The binder, an antibody Fv, covered a loop, the strand following it and one face of a nearby helix on a site-specific integrase from Bacteroidota (the sequence may be a single domain of it). This surface combined exposed hydrophobic side chains with a pair of asparagines and several lysines and arginines.

Target: MARSRKKFDYGEGKYYFTIKSIPNNITMHRDTKEAAQEAYRKYKAIGKTVEWQGRWGGKKFAETTAPSMSK

Starting Fv: VH: QVQLVESGGGVVRPGRSLRLSCAASGFTFSDHDMNWVRQAPGKGLEWVAYIDDKGTSKYYRDSVKGRFTISRDDSKNTLYLQMNSLRTEDTAVYYCARNRELPVEPGVSATAADVWGLGTTVTVSS VL: DIVMTQSPLSLSVTPGEPASISCRSSQSVVWLDGYIRLDWYLQKPGHSPQLLIYLGSNRFSGVPDRFSGSGSGTEYTLKISRVEAEDVGVYYCMQAEEEPATFGQGTKLEIK

Predicted structure:
């Protein structure tokens, strides 16, 4: 079932990132910043292009600076 | 209604150039990644090029890299494919295709090519 | 490049009967989180392609529920539970696991 292209229900307080895999980009989340950073680094390490979105605050994303690749 | 209309195809000799256009209407063009996909006569589909919604990420199949350039002009709702140094193997119908964000599960979405244009024919022959 | 191999290359089906189309990939098209990077398209005669299934099993809006996608690893299947005349055309699978995205060679479905 397809939703409107413009709107998607993000979970408040959750951390989102988009894995670019043309044409099937996937945007997903983790519950904590640490889990999201770990996922971000893992996908980047296997060669995927990953775009960090940040923490959903209900109306906009916050904490939008992408994680460093240093462990 | 959502619509994509390609133009700019034609018959040209090898080594020449063509510029394809894809006019978009019925949606907010700037929200969408875009693709060019081609189909040689009697053959299957072949992905050619991709550009993201910001116009900063572009990808090409190896056989066209360095010869083709994908671009977009969001103020004109138009996608372009500049095709230089054309070869006979570039002969095909060229489709533009819109990527749309689709639901997968709560908190997860994916993009897929949900709207395709009618195609424009490019023939490269001596 | 990931090679996508479809079988059969053509089939002829009596209206009301089921059809099954297979797609095999040269390597896994499943991501770390279990998402299947495989779409199905239908190209009706004289028309441009249209999306049927995305990410292995998700039916695109407006696609009848007689269409279903399944599979894992390197083996994927599109099933049509009861073929109708409007289902005629060429079916393509496409992977988006790695660049460049690649299509299967197509499966032509005809009504008998």
């Amino acid at each position: 079932m397809a939703r409107s292209r413009k709107k998607f229900d993000y979970g408040e307080g959750k951390y989102y990132f988009t894995i670019k895999s043309i044409p099937n980009n996937i945007t997903m989340h983790r519950d904590t910043k640490e889990a999201a950073q770990e996922a971000y680094r893992k996908y980047k390490a296997i060669g995927k292009t990953v775009e960090w979105q940040g923490r959903w605050g209900g109306k906009k994303f916050a904490e939008t600076t992408a994680p460093s690749m240093s462990k | 209604q959502v619509q994509l209309v390609e133009s700019g195809g034609g018959v040209v000799r090898p080594g020449r150039s063509l510029r394809l256009s894809c006019a978009a209407s019925g949606f907010t063009f700037s929200d969408h990644d875009m693709n060019w996909v081609r189909q040689a006569p009697g053959k299957g589909l072949e992905w050619v090029a991709y550009i993201d919604d910001k116009g900063t990420s572009k990808y090409y199949r190896d056989s066209v890299k360095g010869r083709f350039t994908i671009s977009r002009d969001d103020s004109k709702n138009t996608l372009y494919l500049q095709m230089n140094s054309l070869r006979t193997e570039d002969t095909a119908v060229y489709y533009c295709a819109r990527n749309r964000e689709l639901p997968v599960e709560p908190g997860v979405s994916a993009t897929a090519a949900d709207v395709w244009g009618l195609g424009t024919t490019v023939t490269v022959s001596s | 490049d990931i090679v996508m191999t479809q079988s059969p290359l053509s089939l002829s089906v009596t209206p009301g009967e089921p059809a099954s189309i297979s797609c095999r990939s040269s390597q896994s098209v499943v991501w770390l989180d279990g998402y299947i990077r495989l779409d199905w398209y239908l190209q009706k005669p004289g028309h441009s392609p249209q999306l049927l299934i995305y990410l292995g099993s998700n039916r695109f809006s407006g696609v009848p529920d007689r269409f279903s996608g399944s599979g894992s690893g390197t083996e994927y299947t599109l099933k049509i539970s009861r073929v109708e005349a409007e289902d005629v055309g060429v079916y393509y699978c496409m992977q988006a696991e790695e660049e460049p995205a690649t299509f299967g060679q197509g499966t032509k479905l005809e009504i008998k």

All structures and binding outcomes here were computed, not measured. Binder residues carry HC or LC for the heavy or light chain, and unprefixed residues belong to the target. Numbering is sequential along each chain rather than following an antibody scheme. Each variant was built on and compared with the parent sequence, meaning the best design up to that point.

## Variant 1: HC His32Tyr

Our calculations indicated that HC His32Tyr was about neutral toward complex formation. The CDR-H1 histidine had only grazed Arg5, and tyrosine found no lasting partner, so there was probably little to lose. The replacement was not kept.

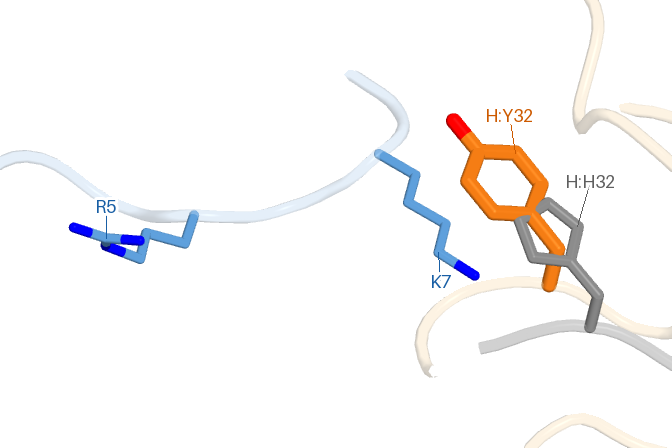
HC His32Tyr with Arg5 and Lys7, showing the old side chain in gray, the new one in orange and target residues in blue. In every panel, a dashed line is a polar contact in that particular model; the description keeps to bonds found in a majority of the models.

## Variant 2: HC Tyr59Ser

Here HC Tyr59Ser kept predicted binding steady and was not retained. Both side chains lay against Ile22, suggesting that this CDR-H2 contact did not need an aromatic ring.

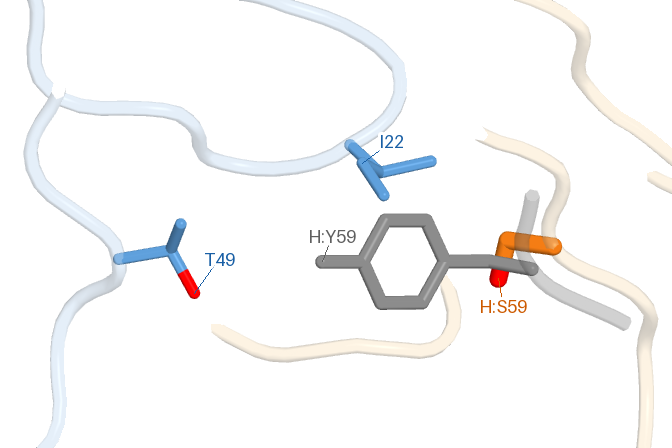
HC Tyr59Ser with target Ile22 and Thr49.

## Variant 3: LC Ala101Phe

The computed effect of LC Ala101Phe on binding was a reduction, so the parent sequence stood. In CDR-L3, alanine had just brushed Ile22 and Pro23, whereas phenylalanine pressed against both. The ring may have crowded the target loop.

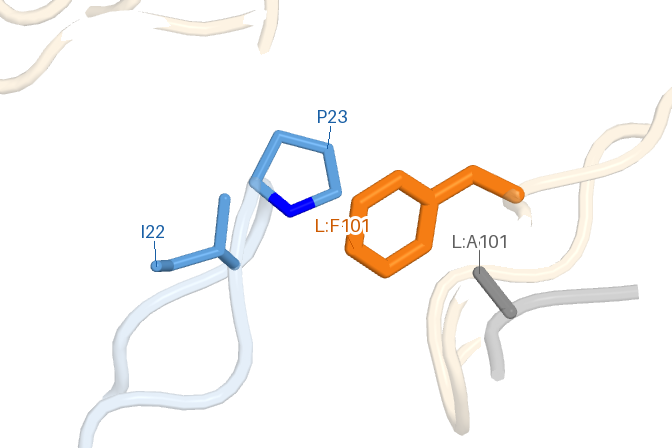
LC Ala101Phe with target Ile22 and Pro23.

## Variant 4: HC Arg100Asp + LC Trp31Asn

With HC Arg100Asp + LC Trp31Asn, the complex was predicted to be far more stable, and this became the parent sequence. The CDR-H3 arginine had rested against Arg5, a like charge, while aspartate formed a salt bridge with Lys7, plausibly a better match for the target's basic N-terminal stretch. The CDR-L1 tryptophan had contacted Ile19, Ser21, Ile26, Tyr43 and Lys48, while asparagine only skimmed Ile26, Met28 and Tyr43.

Elsewhere, HC Val108 and HC Ala110 settled onto Ile26 and HC Pro103 onto Phe8, though the salt bridge from HC Lys54 to Glu51 was lost. Neither replacement was tried alone, so the credit belonged to the pair.

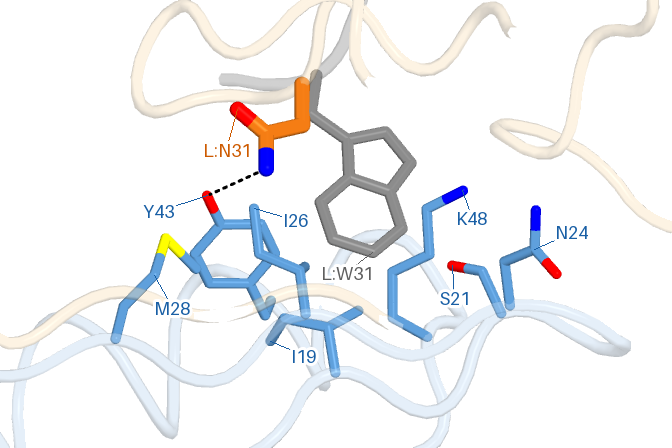
LC Trp31Asn with target Ile19, Ser21, Ile26, Met28, Tyr43 and Lys48.

## Variant 5: HC Ala113Met

The calculations showed HC Ala113Met neither favoring nor disfavoring the complex appreciably. This CDR-H3 alanine had no persistent target contact, and methionine scarcely reached Pro23 and Asn24, probably burying too little surface to matter. Alanine stayed.

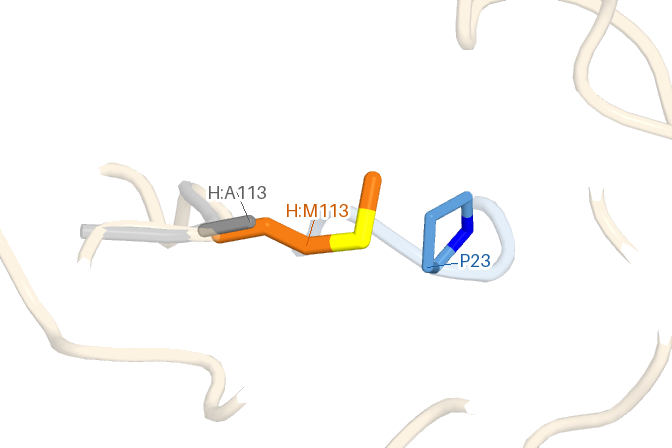
HC Ala113Met with target Pro23.

## Variant 6: LC Asp33Thr

Here LC Asp33Thr sharply lowered predicted binding and was discarded. In CDR-L1, threonine preserved the packing against Met28 and Tyr43 and the backbone hydrogen bond to Tyr43. It lost the aspartate's salt bridge with Arg30 and side-chain hydrogen bond to Tyr43, pointing to the carboxylate as the important feature.

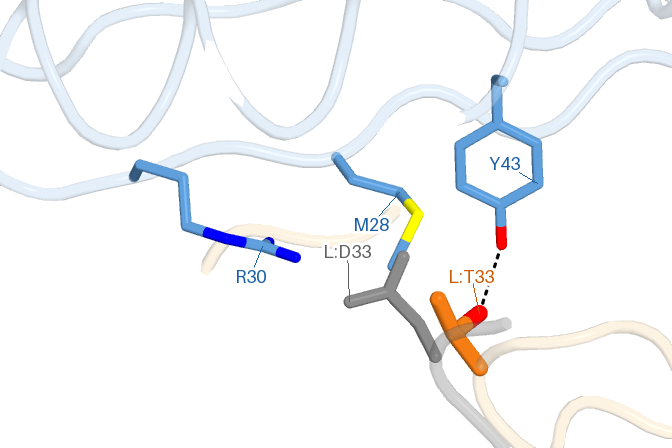
LC Asp33Thr with target Met28, Arg30 and Tyr43.

## Variant 7: HC Asp52Gly

Judged against the parent sequence, the effect of HC Asp52Gly was a large reduction in modelled binding. The CDR-H2 aspartate had made only glancing contact with Lys20 and glycine made none, which hardly explained so large a change. Lost charge or a looser loop may have contributed, and both HC Tyr50 and HC Asn99 let go of Pro23. Aspartate was retained.

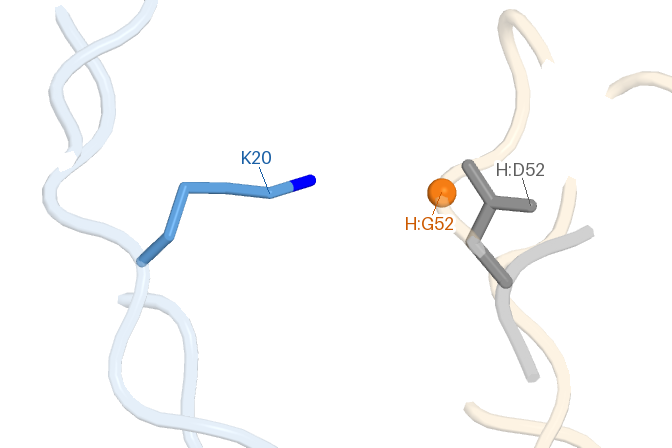
HC Asp52Gly with target Lys20.

## Variant 8: HC Tyr59Thr + LC Asp33Asn

Once the binder acquired HC Tyr59Thr + LC Asp33Asn, the modelled complex was far less stable, and neither was kept. Threonine maintained the Ile22 contact. Asparagine held both hydrogen bonds to Tyr43 but lost its packing there and the Arg30 salt bridge. Since serine had been tolerated at HC 59, the missing charge was the likelier cause, although this pair did not isolate it.

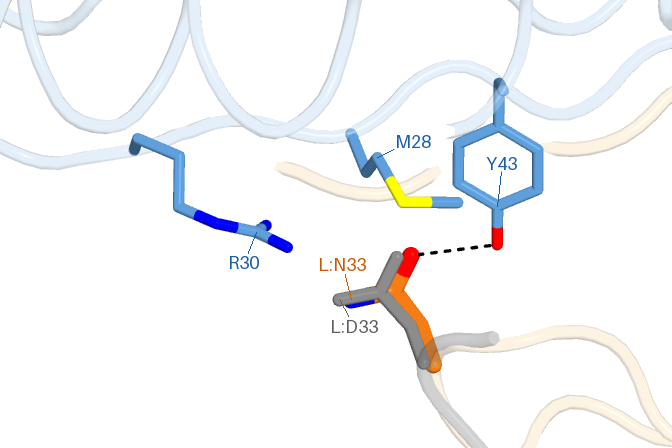
LC Asp33Asn with target Met28, Arg30 and Tyr43.

## Variant 9: LC Leu32Phe

Our calculations indicated that LC Leu32Phe disfavored complex formation. The CDR-L1 leucine had fitted against Lys42, Tyr43 and Ile46 on the helix, and phenylalanine lost Ile46. A flat ring perhaps followed this surface less well than an aliphatic chain, and leucine stayed.

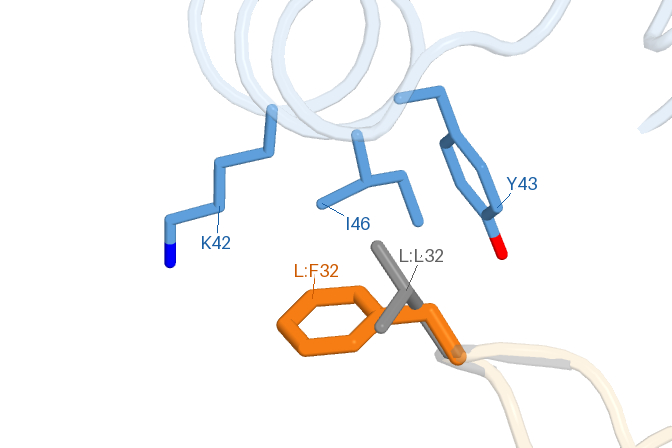
LC Leu32Phe with target Lys42, Tyr43 and Ile46.

## Variant 10: LC Ala101Leu

Here LC Ala101Leu greatly lowered computed binding and was dropped. Alanine had sat against Pro23; leucine reached Ile22 as well, but the binder shifted on the target. HC Trp47 came off Ile22, and HC Val108 and HC Ala110 came off Ile26. As with phenylalanine, there seemed to be too little room.

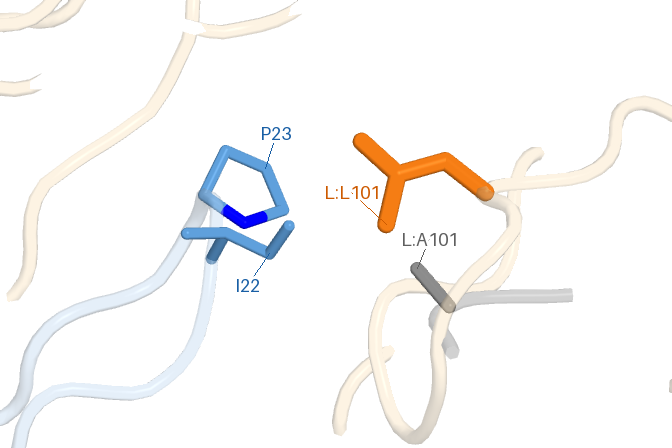
LC Ala101Leu with target Ile22 and Pro23.

## Variant 11: LC Glu97Gln

The predicted effect of LC Glu97Gln on binding was a reduction, leaving the parent sequence unchanged. The CDR-L3 glutamate had held Lys48 through a salt bridge and a backbone hydrogen bond, whereas glutamine's backbone bonded to Ser21. Releasing Lys48 probably contributed, as may the accompanying loss of the bridge between LC Asp33 and Arg30.

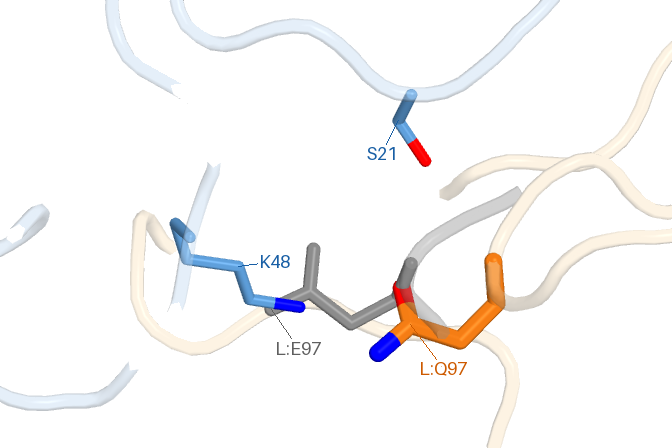
LC Glu97Gln with target Ser21 and Lys48.

## Variant 12: HC Glu101Gln + LC Glu97Tyr

With HC Glu101Gln + LC Glu97Tyr, the complex was expected to be about as stable as before, and the pair was not adopted. In CDR-H3, glutamine lay against Phe8 as glutamate had. Tyrosine gave up the Lys48 salt bridge but packed along that lysine, kept the backbone hydrogen bond to it and added one to Ser21. These contacts may have made up for the charge, though compensation by the HC replacement remained possible.

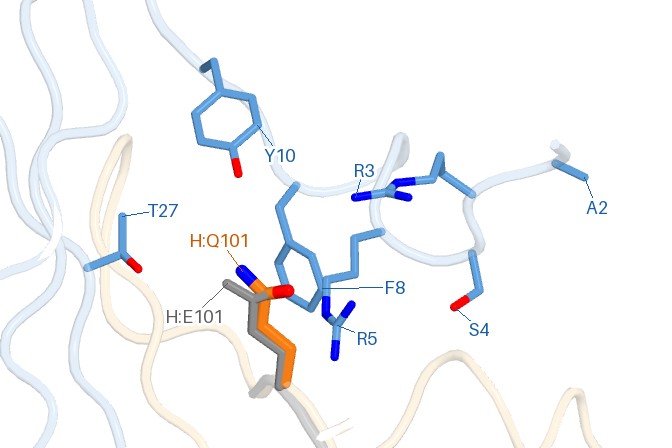
HC Glu101Gln with target residues including Arg5, Phe8, Tyr10 and Thr27.

## Variant 13: HC Asp31Leu + LC Asp33Tyr

By our calculations, HC Asp31Leu + LC Asp33Tyr strongly disfavored complex formation, and both were discarded. The CDR-H1 replacement merely traded a faint contact with Met1 for one with Lys6. Tyrosine spread over Met28, Arg30, Ala39 and Tyr43 but lost the salt bridge and both hydrogen bonds. Although not isolated, this fitted a need for aspartate at LC 33.

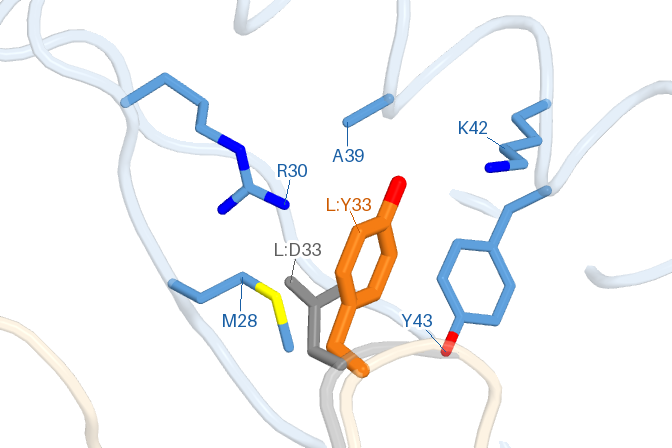
LC Asp33Tyr with target Met28, Arg30, Ala39, Lys42 and Tyr43.

## Variant 14: LC Arg37Met

Here LC Arg37Met raised predicted binding and entered the parent sequence. The CDR-L1 arginine had contacted Ile26 and hydrogen-bonded to the Asn24 backbone; methionine gave up that bond and nestled against both residues. A neutral, flexible chain probably suited this partly hydrophobic spot on a basic target better. Among other adjustments, HC Tyr50 gained hydrogen bonds to Lys20 and Asn25 while leaving Pro23.

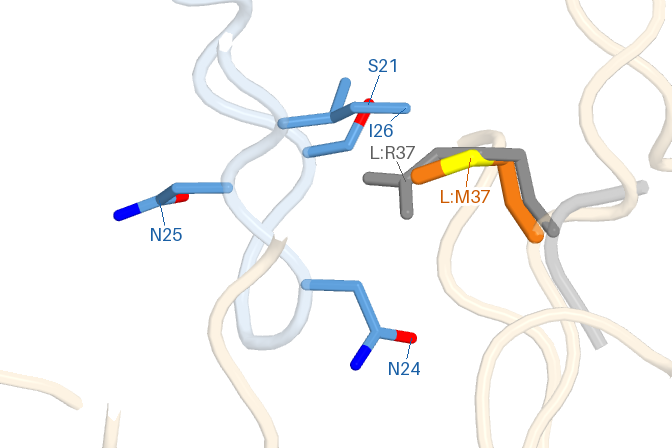
LC Arg37Met with target Ser21, Asn24, Asn25 and Ile26.

## Variant 15: HC His32Thr + LC Leu32Met

The effect of HC His32Thr + LC Leu32Met on modelled binding was roughly neutral, and neither was carried forward. Neither residue at HC 32 engaged the target steadily. Methionine reproduced leucine's contacts with Lys42, Tyr43 and Ile46, consistent with the helix accepting either nonaromatic chain.

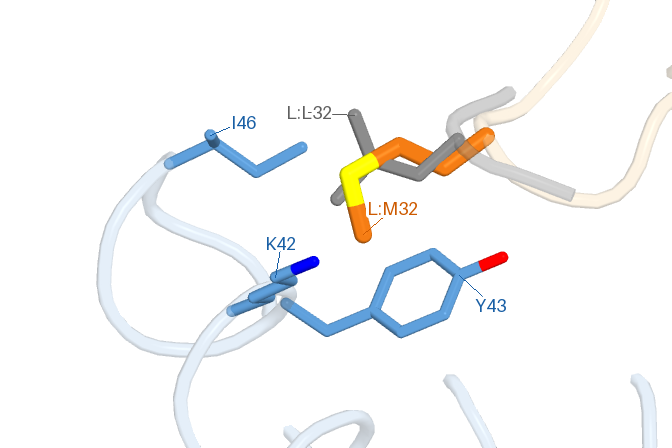
LC Leu32Met with target Lys42, Tyr43 and Ile46.

## Variant 16: LC Asp39Gln

When the binder acquired LC Asp39Gln, the predicted stability of the complex was little changed, so aspartate stayed. Glutamine preserved this CDR-L1 position's hydrogen bond to Asn24 and added packing there, suggesting that the charge was dispensable.

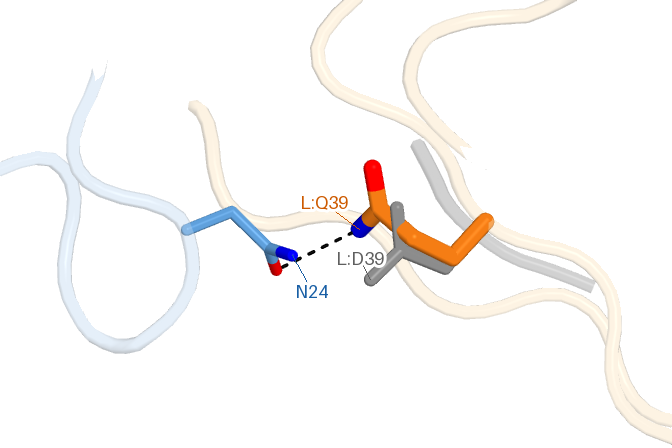
LC Asp39Gln with target Asn24.

## The resulting design and the target's preferences

The best design carried HC Arg100Asp + LC Trp31Asn + LC Arg37Met and was predicted to bind far better than the start.

Final Fv: VH: QVQLVESGGGVVRPGRSLRLSCAASGFTFSDHDMNWVRQAPGKGLEWVAYIDDKGTSKYYRDSVKGRFTISRDDSKNTLYLQMNSLRTEDTAVYYCARNDELPVEPGVSATAADVWGLGTTVTVSS VL: DIVMTQSPLSLSVTPGEPASISCRSSQSVVNLDGYIMLDWYLQKPGHSPQLLIYLGSNRFSGVPDRFSGSGSGTEYTLKISRVEAEDVGVYYCMQAEEEPATFGQGTKLEIK

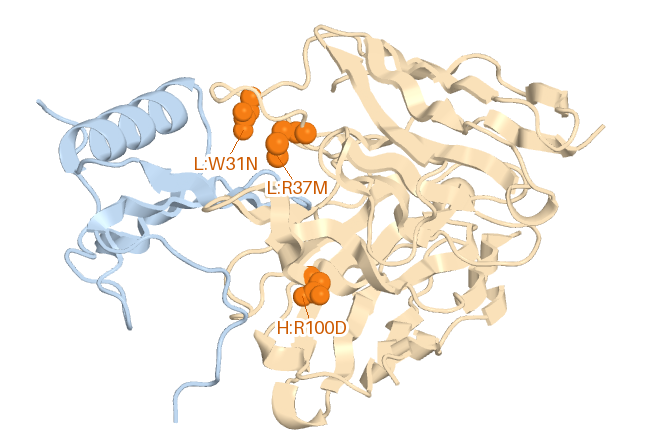
The final complex, with the target in pale blue, the binder in pale orange and the side chains of HC Arg100Asp + LC Trp31Asn + LC Arg37Met as orange spheres.

In this confidently modelled interface, CDR-H3 paired with the target strand through backbone hydrogen bonds from HC Ser109 to Thr27 and HC Thr111 to Asn25. HC Val108 and LC Tyr35 covered Ile26 and Met28. None of these binder positions was varied.

Around that core, the predictions favored aspartate at LC 33 for Arg30 and Tyr43, leucine or methionine at LC 32 against the helix, and methionine at LC 37 over Asn24 and Ile26. They also favored a residue at LC 97 that held Lys48, a small one at LC 101, aspartate at HC 52, and HC Asp100 together with LC Asn31. HC 32, HC 59, HC 113 and LC 39 appeared tolerant. The predictions argued against removing the acid at LC 33, putting glycine at HC 52 or phenylalanine at LC 32, and adding bulk at LC 101 beside Ile22 and Pro23.